# Antibody variants against a bacterial DUF3791 domain-containing protein

Target sequence: MKAHPVLLQRKYTRIISLFAQEKNISLGEALDKFMYSNTYLLMRKGIGDFHCLSDGYLVDELLIEYEQDKIISSHQ

Starting antibody Fv, with each chain numbered sequentially: VH: QVQLQESGPGLVKPSETLSLTCTVSGFSVKSNDLHWVRQAPGKGLEWLGVIYSDGSTKYNTPFTSRLTISVDTSKNQFSLKLSSVTAADTAVYYCARMRTYRYDHWGQGTLVTVSS VL: EIVLTQSPDFQSVTPKEKVTITCRASQSVGAILHWYQQKPDQSPKLLIKHAFMLLSGIPSRFSGSGSGTDFTLTINSLEAEDAATYYCQQFDNGVTTFGQGTKLEIK

Computed backbone of the complex, before any changes:
């Protein structure tokens, strides 16, 4: 099932914004991380209707994907 | 780090209530979906139920009349009670955390034997 | 309720051989199909998520494929440490189901 292009672009924008907010990073960094994520790959390819999953689910996938970035801090 | 640990009696008499507690660290029970899964000796994994972060529960159909899952947020624990047990309830019981529809962390499991 | 049926239930295999395990869902689960490895006396370990995505630290000899109803787990060159029971898992509308398991033994 193919997503409507405008609705899918708006969904990407919402996901990037929420991810930036939850991760406390800039929108530019969030966009970059999203574009290279497996989450985006599955959405873009429409595998298993992955693009139909909730914004919250997809943001949680992104947060899980990048959890290792949190471990690499200057004081730890 | 993230850790789950089951605890409770290893031996329960038939017709009594099996009661287990899962103690978690590295995350809050208030912010996660928490499941119980069991495995009879030599058998496969059987999902029992879930307690969601909002306190609501969902149980596997065969257990709806006997199963209660609850949370104690002050102790960062959640628990299982299974009433009216029989030998068929002998199993290793696991607690597990679900994120994005899969189990990323499991307890080590605890064997509960139902025997006269 | 979605039923997951694995095949085979049991297989005795020679090291270095290719092993294929299947999981068939009674209705579509999309890409919400995950594989676990369970060694004797251990908890299950998540091996593959979303049908084909290997978790960090999982050897590249493991691979997964499929979407919808028909899924496979492949071990391209079996090693002795791969002797274990393998489970597929789905989640839909608050309900988890597991396949019945596939036990692999080394000859």
């Amino acid at each position: 099932m193919k997503a409507h292009p405008v609705l899918l672009q708006r969904k990407y924008t919402r996901i990037i914004s929420l991810f930036a907010q939850e991760k406390n990073i800039s929108l530019g960094e969030a966009l970059d991380k999203f574009m290279y994520s497996n989450t985006y790959l599955l959405m873009r390819k429409g595998i298993g209707d992955f693009h139909c999953l909730s914004d919250g689910y997809l943001v949680d996938e992104l947060l899980i994907e990048y959890e290792q970035d949190k471990i690499i801090s200057s004081h730890q | 780090q993230v850790q789950l640990q089951e605890s409770g009696p290893g031996l329960v008499k038939p017709s009594e209530t099996l009661s287990l507690t899962c103690t978690v660290s590295g995350f809050s029970v208030k912010s996660n979906d928490l499941h119980w899964v069991r495995q009879a000796p030599g058998k496969g994994l059987e999902w029992l139920g879930v307690i969601y972060s909002d306190g609501s529960t969902k149980y596997n159909t065969p257990f709806t009349s006997r199963l209660t899952i609850s949370v104690d947020t002050s102790k960062n624990q959640f628990s299982l009670k299974l009433s009216s047990v029989t030998a068929a309830d002998t199993a290793v019981y696991y607690c597990a955390r679900m994120r994005t529809y899969r189990y990323d962390h499991w307890g080590q499991g605890t064997l509960v034997t139902v025997s006269s | 309720e979605i039923v997951l049926t694995q095949s085979p239930d049991f297989q005795s295999v020679t090291p270095k051989e290719k092993v294929t395990i299947t999981c068939r869902a009674s209705q579509s689960v999309g890409a919400i199909l995950h594989w676990y490895q369970q060694k004797p006396d251990q908890s299950p370990k998540l091996l593959i998520k979303h049908a084909f995505m290997l978790l960090s630290g999982i050897p590249s000899r493991f691979s997964g494929s499929g979407s919808g109803t028909d899924f496979t787990l492949t071990i391209n060159s079996l090693e002795a440490e791969d002797a274990a029971t393998y489970y597929c898992q789905q989640f839909d509308n608050g309900v988890t189901t597991f396949g019945q398991g596939t036990k692999l033994e080394i000859k």

All structures and binding changes here are computed predictions, not measurements.

## The loops around target Y57 and L42

Problem 1. Heavy Y101 rests against target Y57, and heavy R102 forms a salt bridge with target E61. Do heavy Y101W and R102Q leave binding intact?

Solution. No, they are predicted to impair it. The variant has no reliable pose, so its contacts are unknown. Neutral glutamine cannot form a salt bridge, which is a plausible cause, but this trial does not separate the two substitutions.

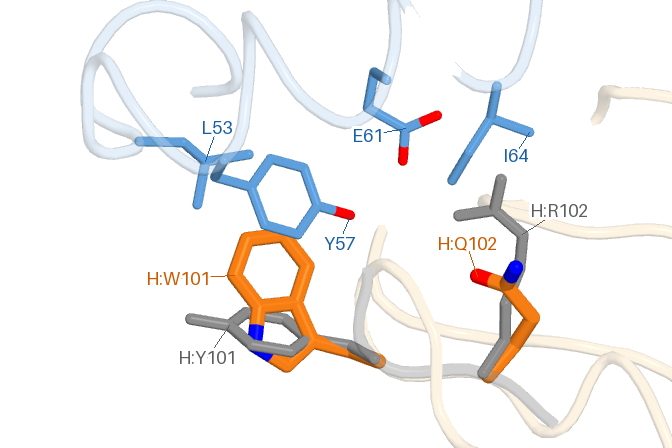
Heavy Y101W and R102Q overlaid on the starting pose near target Y57 and E61, with old side chains gray, new ones orange and target residues blue. These views use one predicted model apiece and draw its polar contacts as dashes; a bond that most other predictions lack is treated as absent in the text.

Problem 2. Light I32 only grazes target L53 and Y57, while light M53 lies against target N38. Can you tell whether light I32L with M53I improves or worsens binding?

Solution. The pair greatly improves predicted binding, and this variant becomes the reference, the design that later substitutions build on. Light L32 now packs against target L53 and Y57, and light I53 keeps the N38 contact. Elsewhere, light A31 meets target I47, while target E61 gains a salt bridge from light K49 and packing from light H50. Leucine branches farther from the backbone than isoleucine and may seat the light chain better, though either substitution could be responsible.

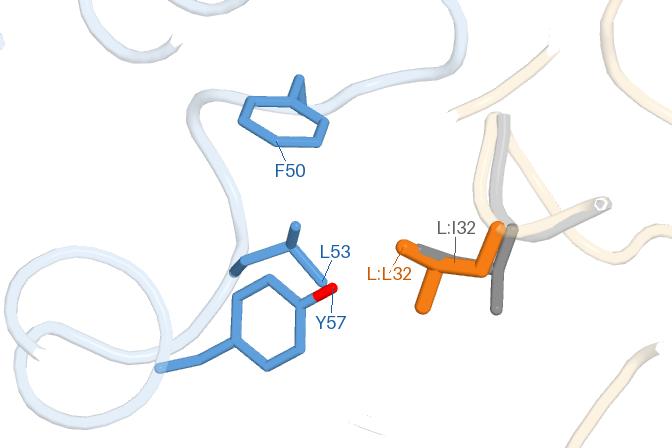
Light I32L beside target F50, L53 and Y57.

Problem 3. Light F52, in CDR-L2, touches target L42 and I47. What is the expected affinity change for light F52L?

Solution. An increase is expected, and the substitution joins the reference. Light L52 keeps only the L42 contact, and light H50 loses its hydrogen bond to target E61, so the contacts do not explain the gain. A smaller hydrophobic side chain may simply fit more easily.

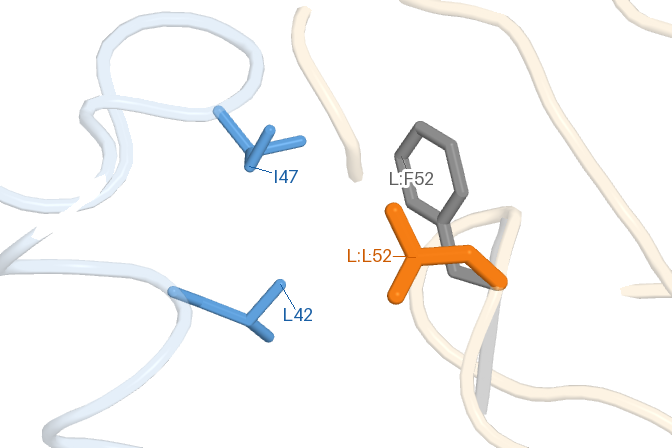
Light F52L beside target L42 and I47.

## CDR-H3 and the target's acidic residues

Problem 4. Heavy T100 nestles among target Y57, D60, E61 and I64, with a backbone hydrogen bond to Y57 and another hydrogen bond to E61. Does heavy T100K undermine what the reference already does well?

Solution. Yes, predicted binding falls sharply. The lysine touches the same residues and forms a salt bridge with target D60, but both hydrogen bonds disappear and the pose shifts. The site probably needs a short polar side chain more than an extra charge pair.

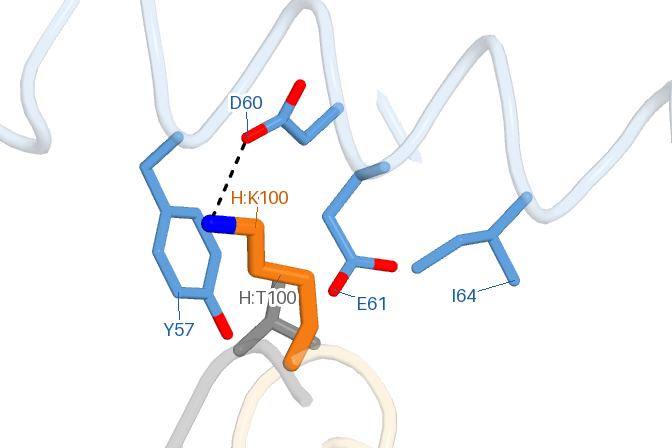
Heavy T100K among target Y57, D60, E61 and I64.

Problem 5. In the reference, heavy R99 lies against target I64 and forms a salt bridge with E67, while light A31 touches target I47. Does heavy R99Y with light A31D improve binding?

Solution. No, modelled binding is far worse, with no dependable pose. Tyrosine gives up the charge pairing and aspartate brings a charge beside a hydrophobic residue, so either could be costly.

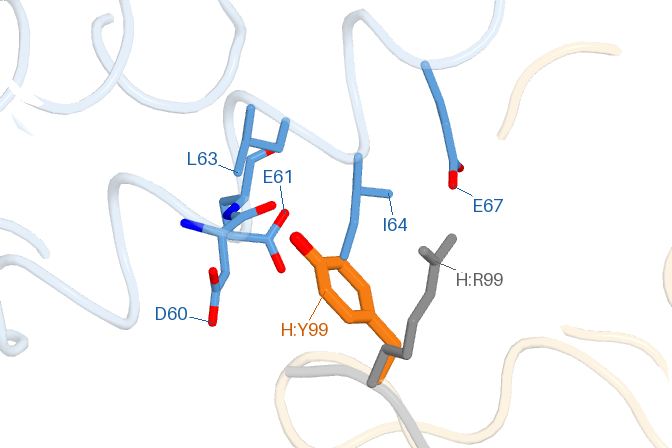
Heavy R99Y overlaid on the reference pose near target I64 and E67.

Problem 6. Heavy R102 pairs with target E61, and light L52 contacts target L42. Do heavy R102S and light L52H leave binding intact?

Solution. No, they severely impair predicted binding, and the antibody's placement is uncertain. Serine cannot replace the salt bridge, and the more polar histidine may suit target L42 poorly.

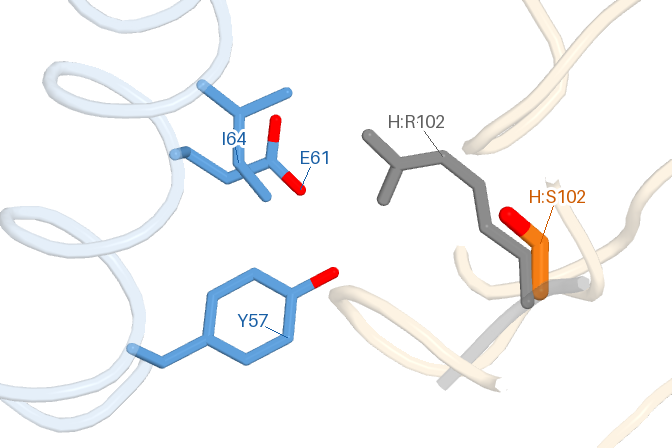
Heavy R102S overlaid on the reference pose near target Y57, E61 and I64.

Problem 7. Heavy Y101 contacts target Y57, next to the bridge between heavy R102 and target E61. Can you tell whether heavy Y101F with R102K improves or worsens binding?

Solution. The pair greatly worsens computed binding. Heavy F101 still touches Y57 and heavy K102 still bridges to E61, so the contacts leave the loss unexplained. Arginine's broad charged group or tyrosine's hydroxyl may supply something these similar residues lack.

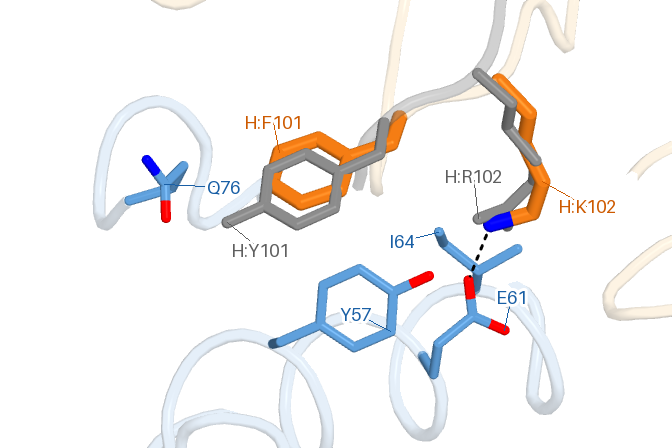
Heavy Y101F and R102K with target Y57, E61 and I64.

Problem 8. Heavy T100 hydrogen-bonds to target Y57 and E61, and heavy R102 also engages E61. What is the expected affinity change for heavy T100I with R102H?

Solution. A large decrease is expected, and no trustworthy pose emerges. Isoleucine lacks threonine's hydroxyl, and histidine is shorter than arginine and mostly neutral, so target E61 may lose two partners at once.

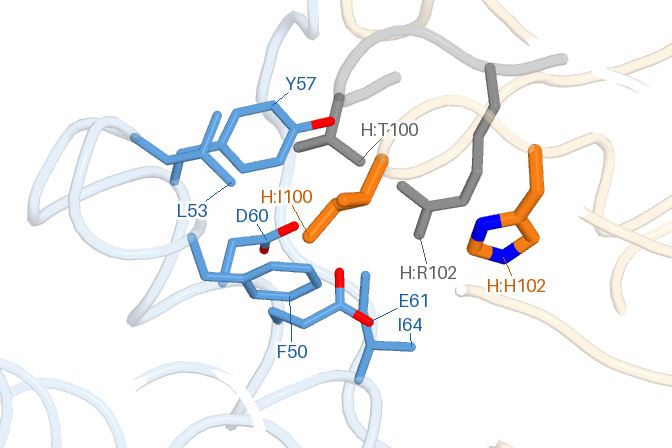
Heavy T100I and R102H near target Y57, D60, E61 and I64.

Problem 9. Heavy R99 and R102 form salt bridges with target E67 and E61, respectively. Do heavy R99H and R102S undermine the reference?

Solution. Yes, predicted binding is much weaker. The pose is unresolved, but removing two positive charges opposite an acidic surface is a likely cause.

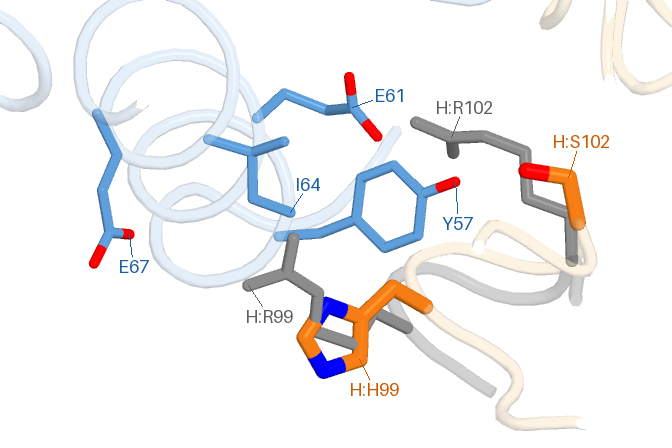
Heavy R99H and R102S near target E61, I64 and E67.

## CDR-L1 and the target's hydrophobic residues

Problem 10. In the reference, light A31 touches target I47 and light L32 touches target L53. Do light A31F and L32F improve binding?

Solution. No, they make modelled binding far worse, and the contacts cannot be assigned reliably. Both new residues are hydrophobic, but two adjacent rings may be too bulky here.

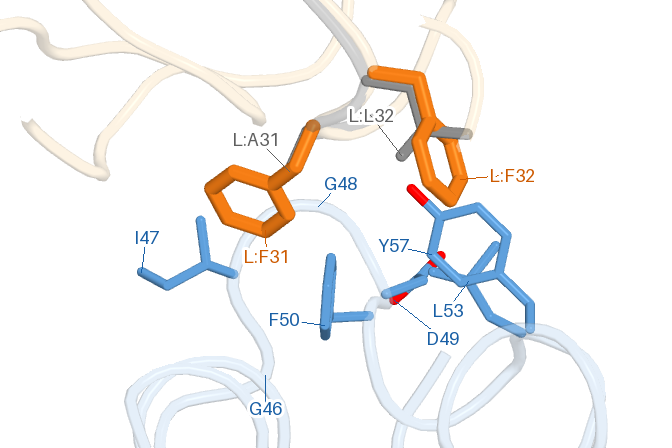
Light A31F and L32F overlaid on the reference pose near target I47, F50, L53 and Y57.

Problem 11. Light L32 and L52 sit against target L53 and L42, respectively. Do light L32Y and L52I leave binding intact?

Solution. No, the prediction is a steep loss, with no settled pose. Tyrosine may crowd light position 32, or isoleucine's branch near the backbone may fit poorly at light position 52.

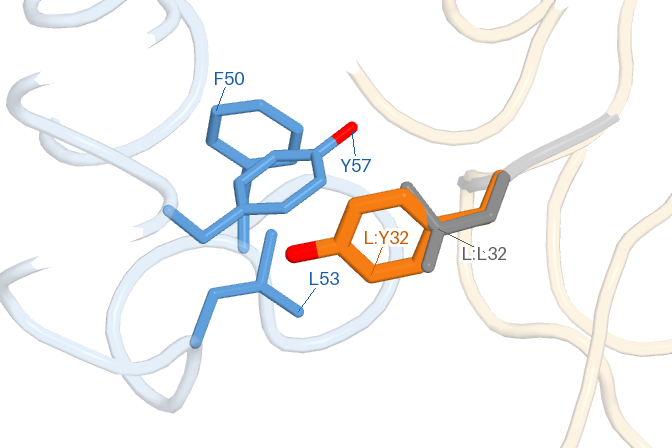
Light L32Y overlaid on the reference pose near target F50, L53 and Y57.

Problem 12. Heavy K30, in CDR-H1, has no consistent target contact, while light A31 touches target I47. Can you tell whether heavy K30S with light A31L improves or worsens binding?

Solution. The pair worsens predicted binding. Heavy S30 also lacks a steady contact. Light L31 reaches target L42, I47 and F50, but light L52 loses its hold on L42. The larger side chain may gain contacts at a neighbour's expense, although an effect of heavy K30S cannot be excluded.

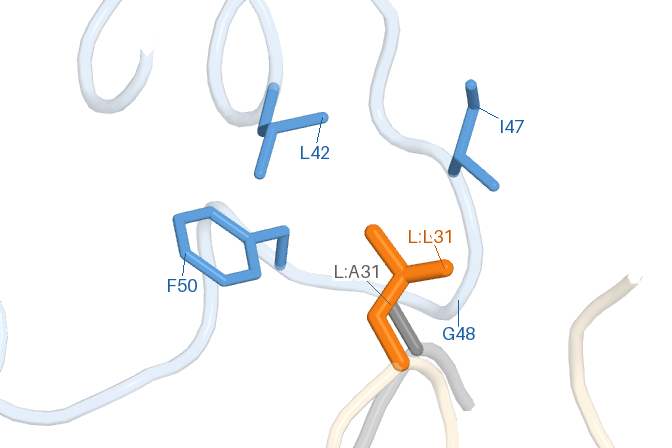
Light A31L beside target L42, I47, G48 and F50.

## The heavy chain and the surface around target Y57

Problem 13. Heavy T100 packs among target Y57, D60, E61 and I64, and light L32 meets target L53. What is the expected affinity change for heavy T100Y with light L32F?

Solution. A large decrease is expected, and the variant cannot be placed with confidence. Either ring may overfill its site, and tyrosine is unlikely to reproduce threonine's hydrogen-bond geometry.

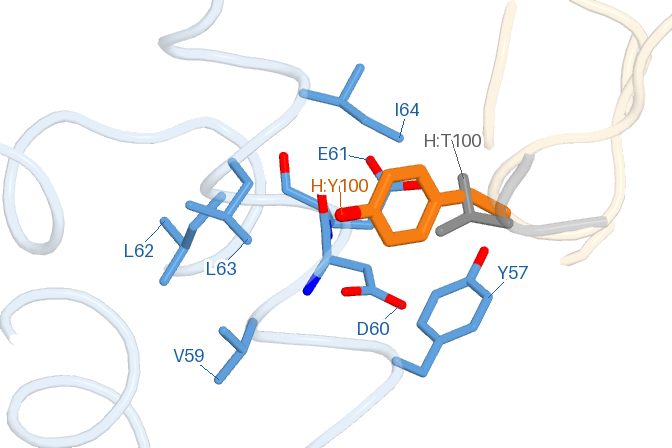
Heavy T100Y overlaid on the reference pose near target Y57, D60, E61 and I64.

Problem 14. Heavy R99 engages target I64 and E67, and heavy Y101 leans on target Y57. Do heavy R99H and Y101V undermine the reference's strengths?

Solution. Yes, computed binding drops greatly. Heavy H99 and V101 still touch I64 and Y57, respectively, but the E67 salt bridge is gone. Heavy T100 also loses its backbone bond to target Y57 and its packing against D60, and light K49 loses its bridge to target E61. Together the smaller residues seem to loosen the surrounding interface.

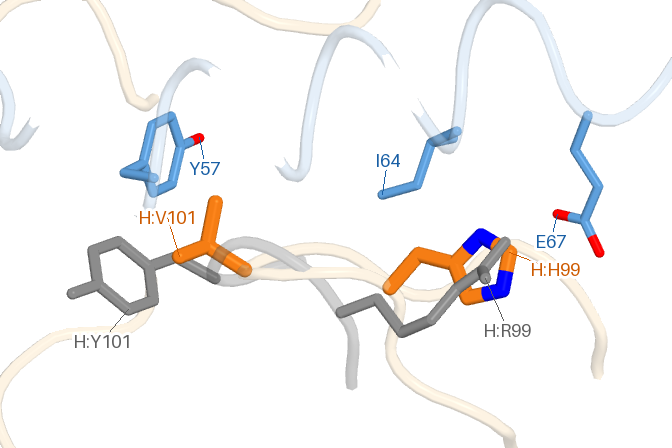
Heavy R99H and Y101V with target Y57, I64 and E67.

Problem 15. Heavy S53, in CDR-H2, makes no steady target contact, while heavy Y101 touches target Y57. Do heavy S53K and Y101W improve binding?

Solution. Yes, predicted binding improves, and both substitutions are kept. Heavy W101 packs against Y57, and heavy K53 has no lasting contact. The broader ring may cover Y57 better, or lysine may add long-range attraction to the acidic surface; neither is tested alone. Heavy Y101W also appears in the first trial, which suggests that heavy R102Q drives that loss, although the light chains differ.

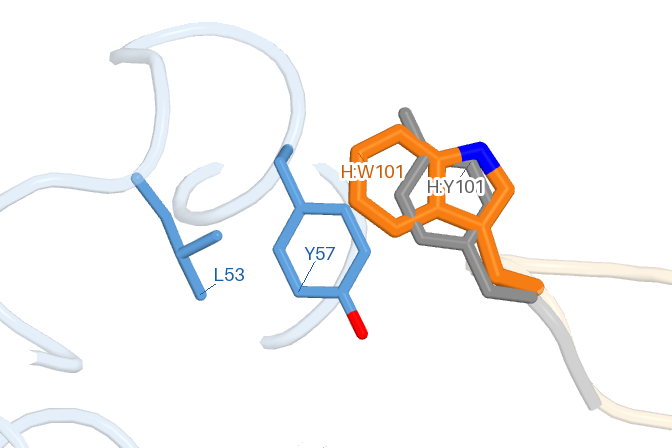
Heavy Y101W beside target L53 and Y57.

## The whole interface

The best design carries light I32L, F52L and M53I with heavy S53K and Y101W, and is predicted to bind far better than the start.

Its sequence: VH: QVQLQESGPGLVKPSETLSLTCTVSGFSVKSNDLHWVRQAPGKGLEWLGVIYKDGSTKYNTPFTSRLTISVDTSKNQFSLKLSSVTAADTAVYYCARMRTWRYDHWGQGTLVTVSS VL: EIVLTQSPDFQSVTPKEKVTITCRASQSVGALLHWYQQKPDQSPKLLIKHALILLSGIPSRFSGSGSGTDFTLTINSLEAEDAATYYCQQFDNGVTTFGQGTKLEIK

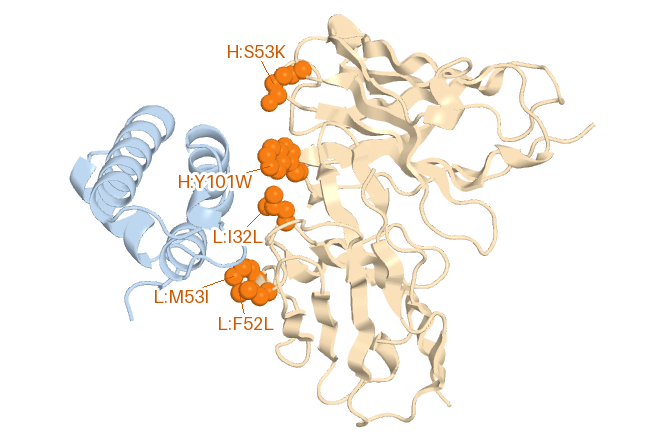
The final complex, with the target pale blue, the antibody pale orange and side chains that differ from the start as orange spheres.

Against the target's acidic stretch, the predictions favor arginines at heavy 99 and 102, paired with target E67 and E61. Between them they favor a small, hydrogen-bonding threonine at heavy 100 and a large aromatic residue at heavy 101, both against target Y57. Light K49, in the framework, adds a salt bridge to target E61, and light H50 hydrogen-bonds to target Y57.

For target L42, I47, L53 and N38, the predictions favor modest aliphatic side chains: alanine at light 31, leucine at light 32 and 52, and isoleucine at light 53.

They disfavor replacing either heavy-chain arginine, enlarging heavy 100, placing bulk or negative charge at light 31, and putting rings at light 32. Most of these warnings come from paired substitutions, so the evidence for any single position is less certain than the overall pattern.